A binder at this site must cover scattered hydrophobic side chains while finding partners for acidic groups and exposed backbone, all of which lose their water on contact. The target is an immunity protein 40 domain-containing protein from Parachlamydiales.

Target sequence: MIQSCIKKKILEKAVSLEKFGMNDLAWEKDAAVTLINSLMNDDIGILGGSVYKIDSNNFMPMYDNWSCNPDSKEVSKDFNFRSKTRALEYINKYPIYLDERILFSLVFTEDVD

Starting antibody Fv: VH: QVQLVQSGAEVKKPGSSVKVSCKASGGFFGFGRLSWVRQAPGQGLEWMGWIKISSGKTNYAQKFQGRVIITADESSNTAYMELNSLKSEDTAVYYCAKQDYQPGPNGRFQPLGALGIWGQGTMVTVSS VL: DIVLTQTPLSLPVSLGDQASISCRSSQSILNIFGTYNLHWYLQKPGQSPKLLIYKVSNRLSGVPDRFSGSGSGTDFTLKISRVEAEDLGVYFCSQKSKKYLITFGAGTKLELK

Here is the predicted structure of the unmutated complex.
């Protein structure tokens, strides 16, 4: 569960994908990185994410995504750290060209209420 | 797929305590929350509380606050529910239940948000 | 407190009938991601509850397509297009909300006339 005044401000930076036919949220790079860092001490992991591009009124899945599933017998604390680290690596390395608006959706190990 | 196997039926006297175990095999025991849900004979389902397995943090339904203790041991893949100061109205089947995950189109696990994995139930009878 | 009210409490049918079960919440259960953690379970006599539909309308793998879920706001519905003998039992709706826990509806018994 994502909550707190600090997490609320980060969630307010989310872009709703509802007007593009998706019932989900996505973040621009800086907001996504800030969100993941704010969760680093939280008991939650990131199973992966997807990359989207917004071009005027067009929504484009980039088909780029990543997954991070637990290893056999990996304890959840280690997985939570590893999976957030993997997400940060992916997002920070993702190429964003001039004038592109790139968004990242995230899949957490906990469903959000 | 995670499977949950519970300890056997118990008969208890009023005023005593019961501790029911729930052992997981396969899958990802340490992720998400494990819930305890009870069902008195002929009645509906009643959520008692949950534990976030990795942290040990608990939330209890107000009705059970102060009488229920939920614990988990990630190293043995086992959760426990202890109910104290038993009364005859505590006679019920007690279930452990856990959030399920399913692979998505690209093999990534997705949380369902629902209690998709249930133990077989443990009958606890409280009688004089 | 969130209360789920199911109607009807008993639903007698003939095999092959359509069946419709209502679940109404005492307040909105929409979360910050624009989704509802509203789920449907079937419990057959002597068995544990089994998940059928999660997040309003998503069938669990192996659930026949004659089951469908719908709804928004406070009003949710489970429909069975053609009732078969294996569908008989007690149906529960359930919700998971923000920090206020899990609740179940009282159940709807689907039974033969």
């Amino acid at each position: 569960m994502i909550q707190s005044c600090i997490k609320k401000k980060i969630l307010e930076k989310a872009v709703s994908l509802e007007k593009f036919g998706m019932n989900d949220l996505a973040w621009e790079k800086d907001a996504a990185v800030t969100l993941i860092n704010s969760l680093m001490n939280d008991d939650i992991g990131i199973l992966g994410g997807s990359v989207y591009k917004i071009d005027s009124n067009n929504f484009m899945p980039m088909y780029d995504n990543w997954s991070c599933n637990p290893d056999s017998k990996e304890v959840s604390k280690d997985f939570n750290f590893r999976s957030k680290t993997r997400a940060l690596e992916y997002i920070n390395k993702y190429p964003i060209y001039l004038d592109e608006r790139i968004l990242f959706s995230l899949v957490f190990t906990e469903d959000v209420d | 797929q995670v499977q949950l196997v519970q300890s056997g039926a118990e008969v208890k006297k009023p005023g005593s305590s019961v501790k029911v175990s729930c052992k997981a095999s396969g899958g990802f025991f340490g992720f998400g929350r494990l819930s305890w849900v009870r069902q008195a004979p002929g009645q509906g389902l009643e959520w008692m509380g949950w534990i976030k397995i990795s942290s040990g943090k608990t939330n209890y339904a107000q009705k059970f606050q102060g009488r229920v203790i939920i614990t988990a041991d990630e190293s043995s893949n086992t959760a426990y529910m202890e109910l104290n100061s038993l009364k005859s109205e505590d006679t019920a089947v007690y279930y452990c239940a856990k959030q399920d995950y399913q692979p998505g189109p690209n093999g990534r696990f997705q949380p369902l948000g629902a209690l998709g994995i249930w133990g077989q139930g443990t009958m606890v009878t409280v009688s004089s | 407190d969130i209360v789920l009210t199911q109607t009807p409490l008993s639903l007698p049918v003939s095999l092959g009938d359509q069946a419709s079960i209502s679940c109404r919440s005492s307040q909105s259960i929409l979360n910050i991601f624009g989704t509802y953690n509203l789920h449907w379970y079937l419990q057959k006599p002597g068995q544990s509850p089994k998940l059928l539909i999660y997040k309003v309308s998503n069938r669990l793998s192996g659930v026949p397509d004659r089951f469908s879920g719908s709804g928004s706001g406070t009003d949710f519905t489970l429909k069975i297009s053609r009732v078969e003998a294996e569908d008989l039992g007690v149906y529960f709706c359930s919700q998971k909300s923000k920090k206020y826990l899990i609740t179940f509806g009282a159940g709807t018994k689907l039974e033969l006339k």

All structures and binding outcomes here are computed predictions, and none is measured experimentally. Heavy- and light-chain residues carry the prefixes H: and L:, target residues carry none, and numbering runs sequentially along each chain. Each variant is built on and compared with the incumbent, the best design so far.

## Variant 1

Q: What does L:Tyr100→His do in CDR-L3?

A: The modelled interface improves, and this becomes the incumbent. The tyrosine has no stable partner, whereas histidine rests against Glu110 and hydrogen-bonds to Asp113. A compact hydrogen-bond donor probably suits this acidic stretch, outweighing contacts lost elsewhere.

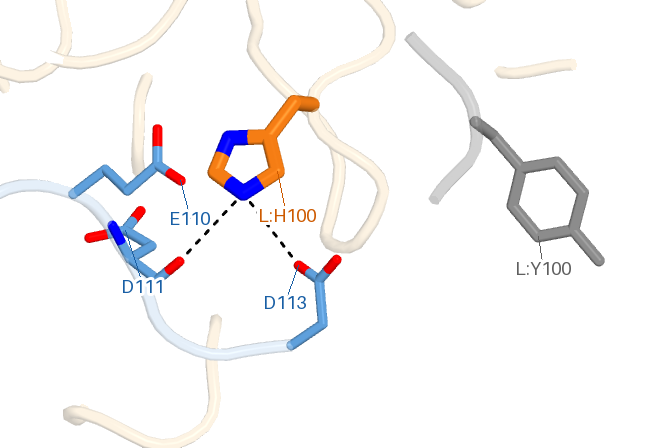
L:Tyr100→His near Glu110, Asp111 and Asp113, with the old binder overlaid on the new pose (old side chain gray, new orange, target blue). The close-ups each come from a single predicted structure, whose polar contacts are dashed; some don't hold up in repeat predictions, and the text doesn't count them.

## Variant 2

Q: What follows from H:Tyr101→Asn, H:Phe109→Thr and H:Pro111→Val in CDR-H3, plus L:Gly34→Ser in CDR-L1?

A: Predicted affinity falls, so the incumbent stays. H:Asn101 keeps the hydrogen bond to the Thr109 backbone but loses the ring's packing against Leu47 and Thr109. H:Thr109 lets go of Leu47, Asn69 and Pro70, the other new residues find no lasting partner, and the binder shifts. Lost hydrophobic cover is a plausible cause, though no substitution is isolated.

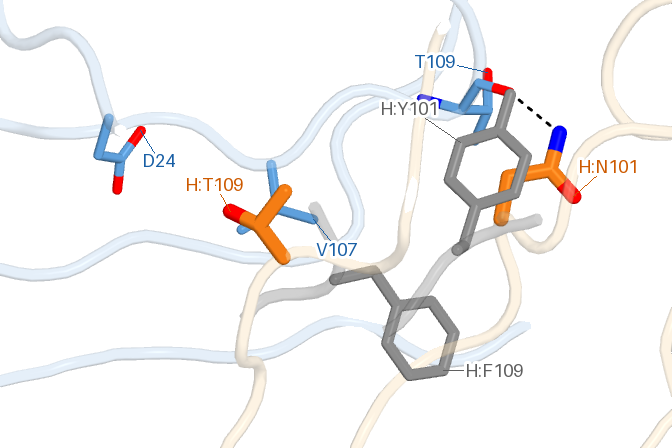
H:Phe109→Thr and H:Tyr101→Asn, overlaid on the new pose with Asp24, Val107 and Thr109.

## Variant 3

Q: How does H:Gly107→Glu in CDR-H3 fare?

A: Predicted binding is essentially unchanged, and glycine stays. Either residue bonds to Asn69 through its backbone, and the added carboxylate finds no target partner.

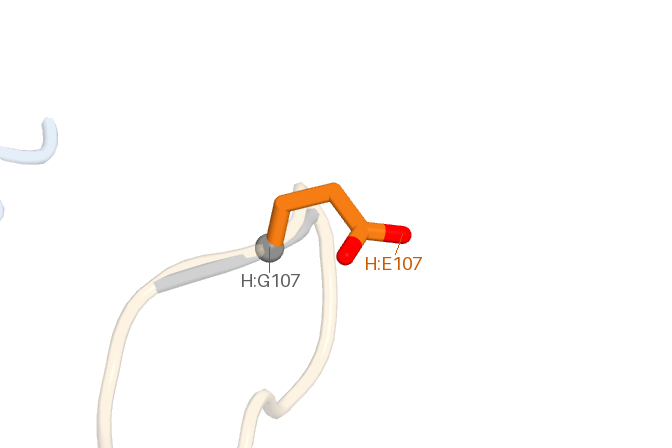
H:Gly107→Glu, with no target residue near enough to draw.

## Variant 4

Q: What is the effect of H:Phe109→Ile in CDR-H3?

A: Predicted affinity holds about level, leaving the incumbent in place. Isoleucine loses Pro70 but retains packing against Leu47 and Asn69 and the backbone hydrogen bond to Asn69. An aromatic ring seems unnecessary here.

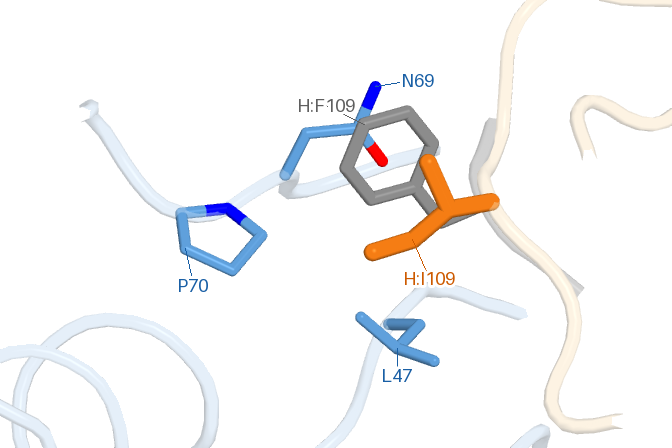
H:Phe109→Ile beside Leu47, Asn69 and Pro70.

## Variant 5

Q: What happens when H:Ser55→Lys (CDR-H2), H:Tyr101→Phe (CDR-H3), L:Asn37→Tyr (CDR-L1) and L:His100→Leu (CDR-L3) are combined?

A: The modelled interface deteriorates, and the set is dropped. H:Phe101 keeps Leu47 but loses its packing and hydrogen bond with Thr109. L:Leu100 touches Asp111, giving up Glu110 and the bond to Asp113. H:Lys55 and L:Tyr37 add packing against Asp43 and Asp111, respectively. The missing hydrogen bonds may outweigh those gains, but the effects cannot be separated.

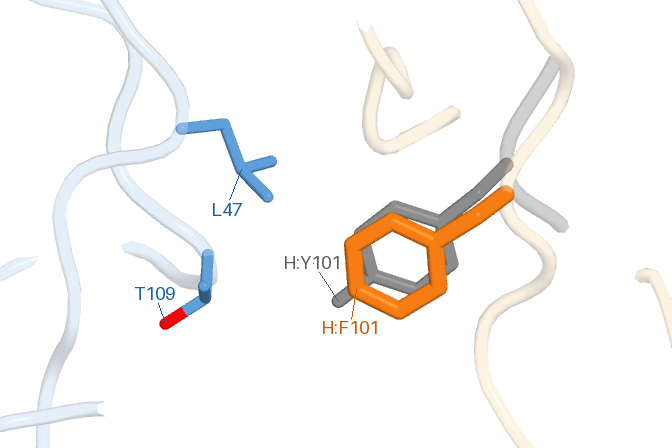
H:Tyr101→Phe beside Leu47 and Thr109.

## Variant 6

Q: What does H:Phe109→Ala do in CDR-H3?

A: Predicted binding is about the same, and the incumbent remains. Even alanine reaches Leu47 and keeps its backbone bonded to Asn69, suggesting that backbone placement matters more here than bulk.

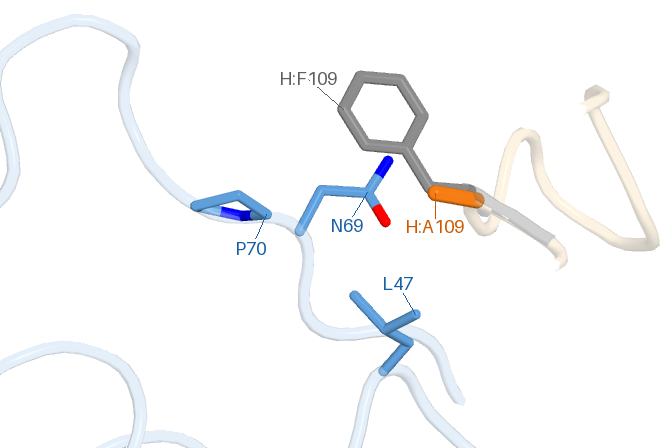
H:Phe109→Ala with Leu47, Asn69 and Pro70.

## Variant 7

Q: How does the design respond to L:Lys96→Arg in CDR-L3?

A: Predicted affinity is effectively unchanged, so lysine stays. Lysine only grazes Asp111, while arginine forms a salt bridge with it. The cost of stripping water from the charges may cancel their attraction.

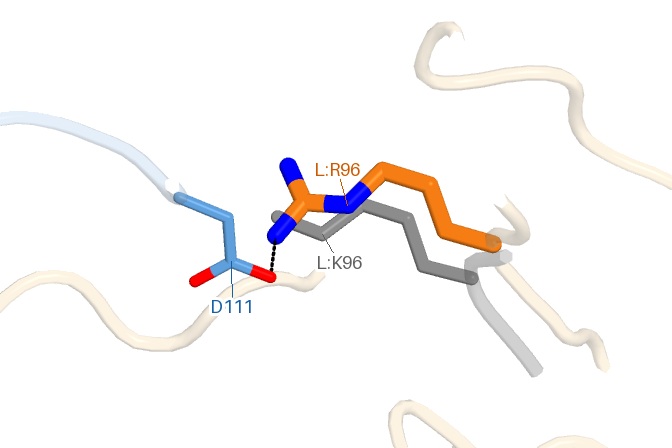
L:Lys96→Arg next to Asp111.

## Variant 8

Q: What comes of H:Gln99→Lys in CDR-H3?

A: Predicted binding is reduced, and glutamine is retained. Glutamine brushes Thr109 and Glu110, whereas lysine hydrogen-bonds to the Thr109 backbone. H:Gln110 loses Val107, but it does so without penalty in variants 3 and 7, so the contacts do not explain this result.

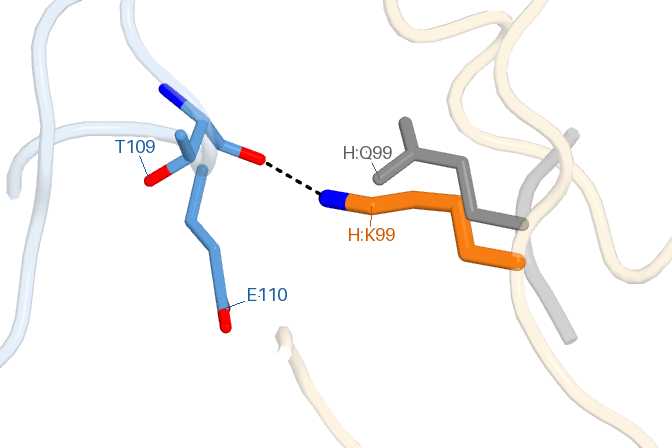
H:Gln99→Lys near Thr109 and Glu110.

## Variant 9

Q: What does L:Ile32→Phe do in CDR-L1?

A: The modelled interface is about as good as before, and the incumbent stands. Both side chains lie against Leu11. The ring also reaches Glu12, and some heavy-chain contacts rearrange, with no evident net benefit.

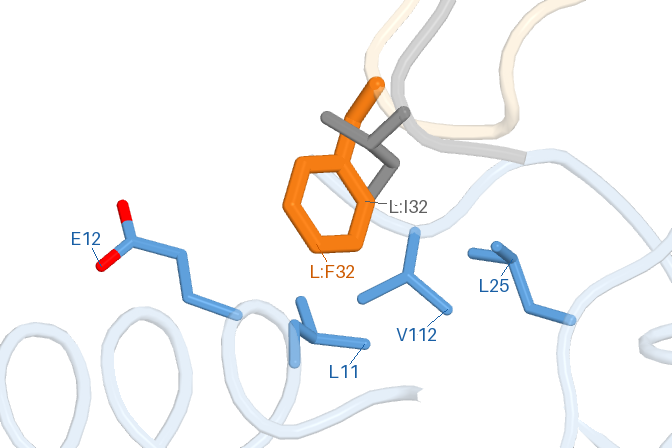
L:Ile32→Phe among Leu11, Glu12, Leu25 and Val112.

## Variant 10

Q: What follows from H:Gly32→Ala in CDR-H1 with H:Asn106→Ser, H:Gly107→Phe and H:Phe109→Thr in CDR-H3?

A: Predicted affinity falls sharply, and none is kept. The binder shifts, and H:Phe107 settles against Leu47, Gly48, Ser67 and Val107, apparently displacing H:Arg108 from Leu47, Gly48 and its bond to Gly49. The backbone bonds to Asn69 vanish, H:Ser106 loses Asn65, and H:Ala32 has no stable contact. A disrupted CDR-H3 fit is the likely cause. H:Thr109 also features in the shifted variant 2, but is never tested alone.

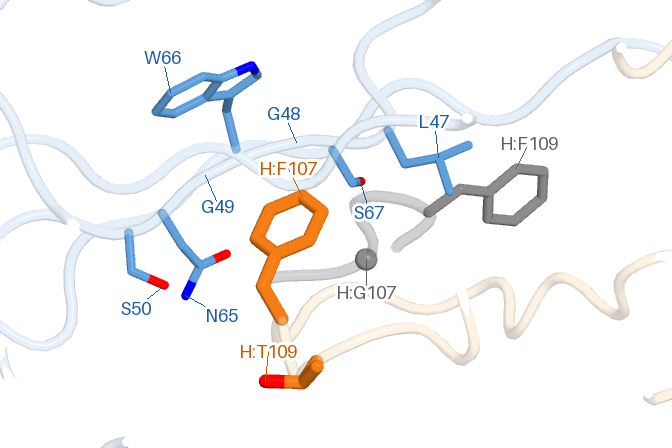
H:Gly107→Phe and H:Phe109→Thr, overlaid on the new pose near Leu47, Gly48, Gly49 and Ser67.

## Variant 11

Q: How does L:Ile32→Met in CDR-L1 fare?

A: Predicted binding is practically unchanged, so isoleucine stays. Methionine meets Leu11 just as isoleucine and phenylalanine do, suggesting that this spot accepts several hydrophobic shapes.

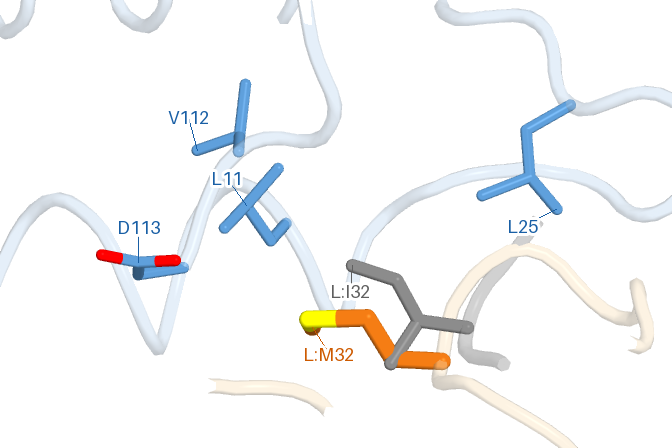
L:Ile32→Met with Leu11, Leu25, Val112 and Asp113.

## Variant 12

Q: What is the effect of H:Phe28→Tyr in CDR-H1?

A: Predicted affinity rises, giving a new incumbent. Phenylalanine lies against Pro70, Glu74, Val75 and Ser76. Tyrosine still covers Pro70 and Ser76 and adds hydrogen bonds to the backbone of Glu74 and Ser76. Its hydroxyl probably satisfies polar groups in this loop that a bare ring cannot.

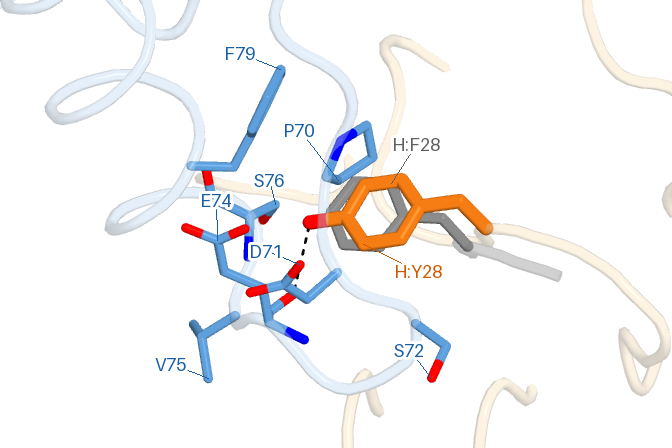
H:Phe28→Tyr beside Pro70, Glu74, Val75 and Ser76.

## Variant 13

Q: What happens with H:Phe31→Leu (CDR-H1), H:Phe109→Leu (CDR-H3), L:Ile32→Leu (CDR-L1) and L:Lys99→Gly (CDR-L3) together?

A: Predicted binding is improved, and all four enter the incumbent. H:Leu31 keeps Pro70, Phe79 and Thr109 but loses Leu47, while H:Leu109 preserves the phenylalanine's contacts. L:Leu32 loosens from Leu11, and L:Gly99 skims Asp113 where lysine has no stable partner. H:Tyr101 also regains its packing against Thr109. These modest changes offer no clear explanation, and no single substitution can take the credit.

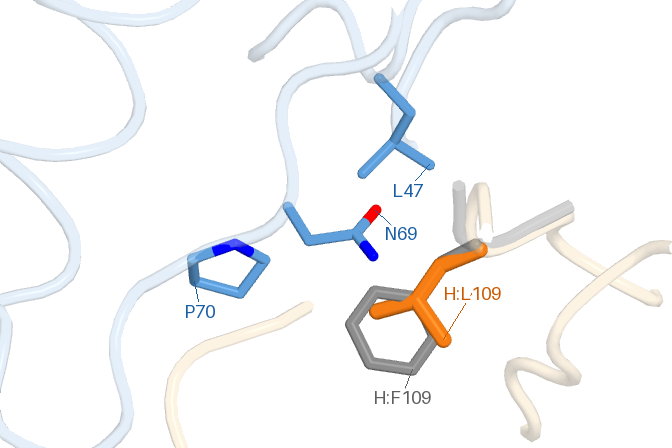
H:Phe109→Leu near Leu47, Asn69 and Pro70.

## Variant 14

Q: What does H:Arg108→Ile do in CDR-H3?

A: Predicted affinity stays roughly level, and arginine is kept. Isoleucine still covers Leu47, Gly48 and Gly49, and exchanges Ser67 for Asn65 and Val107. The hydrogen bonds to the Gly49 and Trp66 backbone disappear, as do the neighbouring bonds to Asn69. Nonpolar packing and a new bond from H:Asn106 to Ser50 may compensate.

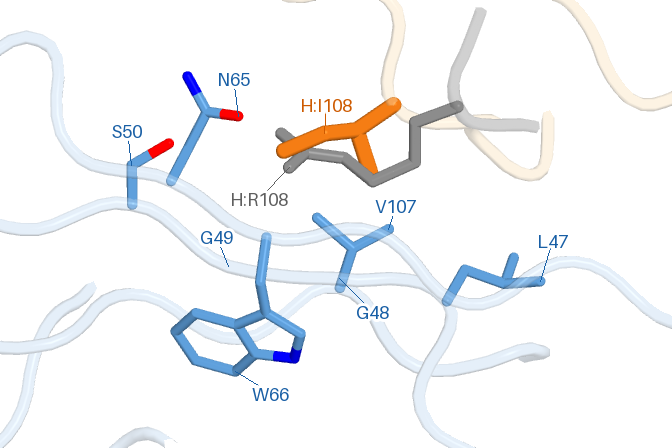
H:Arg108→Ile with Leu47, Gly48, Gly49, Asn65, Trp66 and Val107.

## Variant 15

Q: What comes of H:Tyr28→Ile and H:Gly32→Leu (CDR-H1), H:Gly107→Ala (CDR-H3) and L:Phe33→Tyr (CDR-L1)?

A: The modelled interface deteriorates severely, and the incumbent stands. The binder cannot be placed reliably, so its new contacts are unknown. Isoleucine lacks the hydroxyl of H:Tyr28, replacing glycines may strain the loops, and L:Tyr33 could bring a polar group among Leu11, Leu25, Phe108 and Val112. Any of these might contribute.

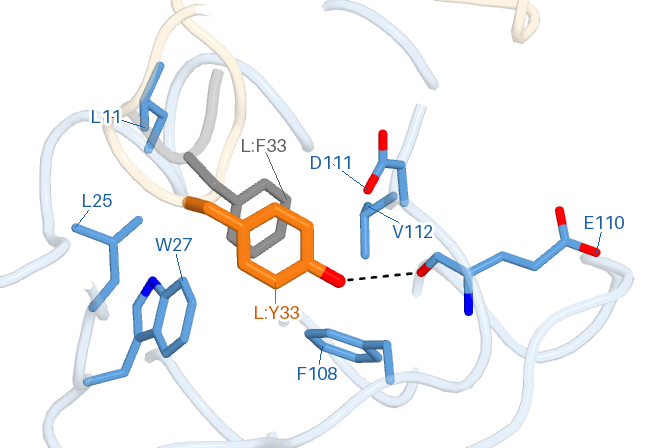
L:Phe33→Tyr with Leu11, Leu25, Phe108 and Val112.

## What the target wants

The best design is variant 13, with predicted binding greatly improved over the start. It carries L:Tyr100→His, H:Phe28→Tyr, H:Phe31→Leu, H:Phe109→Leu, L:Ile32→Leu and L:Lys99→Gly.

Final Fv: VH: QVQLVQSGAEVKKPGSSVKVSCKASGGYFGLGRLSWVRQAPGQGLEWMGWIKISSGKTNYAQKFQGRVIITADESSNTAYMELNSLKSEDTAVYYCAKQDYQPGPNGRLQPLGALGIWGQGTMVTVSS VL: DIVLTQTPLSLPVSLGDQASISCRSSQSILNLFGTYNLHWYLQKPGQSPKLLIYKVSNRLSGVPDRFSGSGSGTDFTLKISRVEAEDLGVYFCSQKSKGHLITFGAGTKLELK

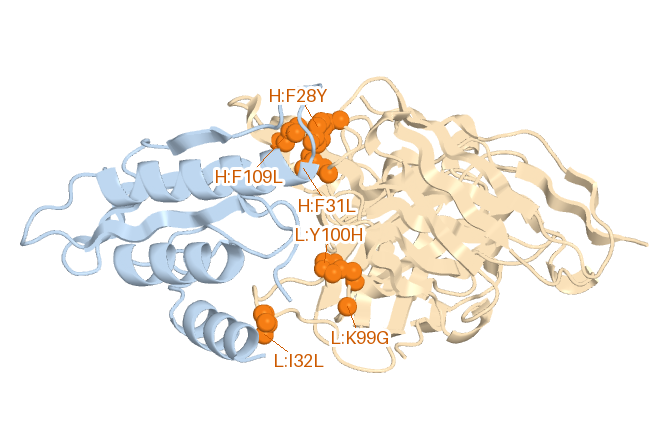
The final complex, target pale blue and binder pale orange, with side chains that differ from the start as orange spheres.

The predictions favor rings that both pack and hydrogen-bond, most clearly H:Tyr28 along the loop from Pro70 to Ser76 and L:His100 at the acidic C-terminus. That terminus also pairs Glu110 with H:Arg33 and H:Lys52, neither of which is varied, and Asp111 with L:Asn31 and L:Asn37. Hydrophobic cover comes from H:Leu31 on Pro70 and Phe79, L:Phe33 in the patch around Leu25, and H:Tyr101 on Leu47, where it also bonds to the Thr109 backbone.

Other positions allow more freedom. H:109 accepts nonpolar residues from alanine to phenylalanine, each with its backbone bonded to Asn69. H:108 covers the strand from Leu47 to Gly49 as either arginine or isoleucine, and L:32 takes various hydrophobic side chains.

The predictions disfavor lysine at H:99 and do not reward an extra salt bridge from L:96, despite the acidic surface. Less certainly, since the evidence comes from combined substitutions, they argue against threonine at H:109, a bulky ring at H:107, replacing H:Gly32, and giving up the combined packing and hydrogen bonding of H:Tyr101.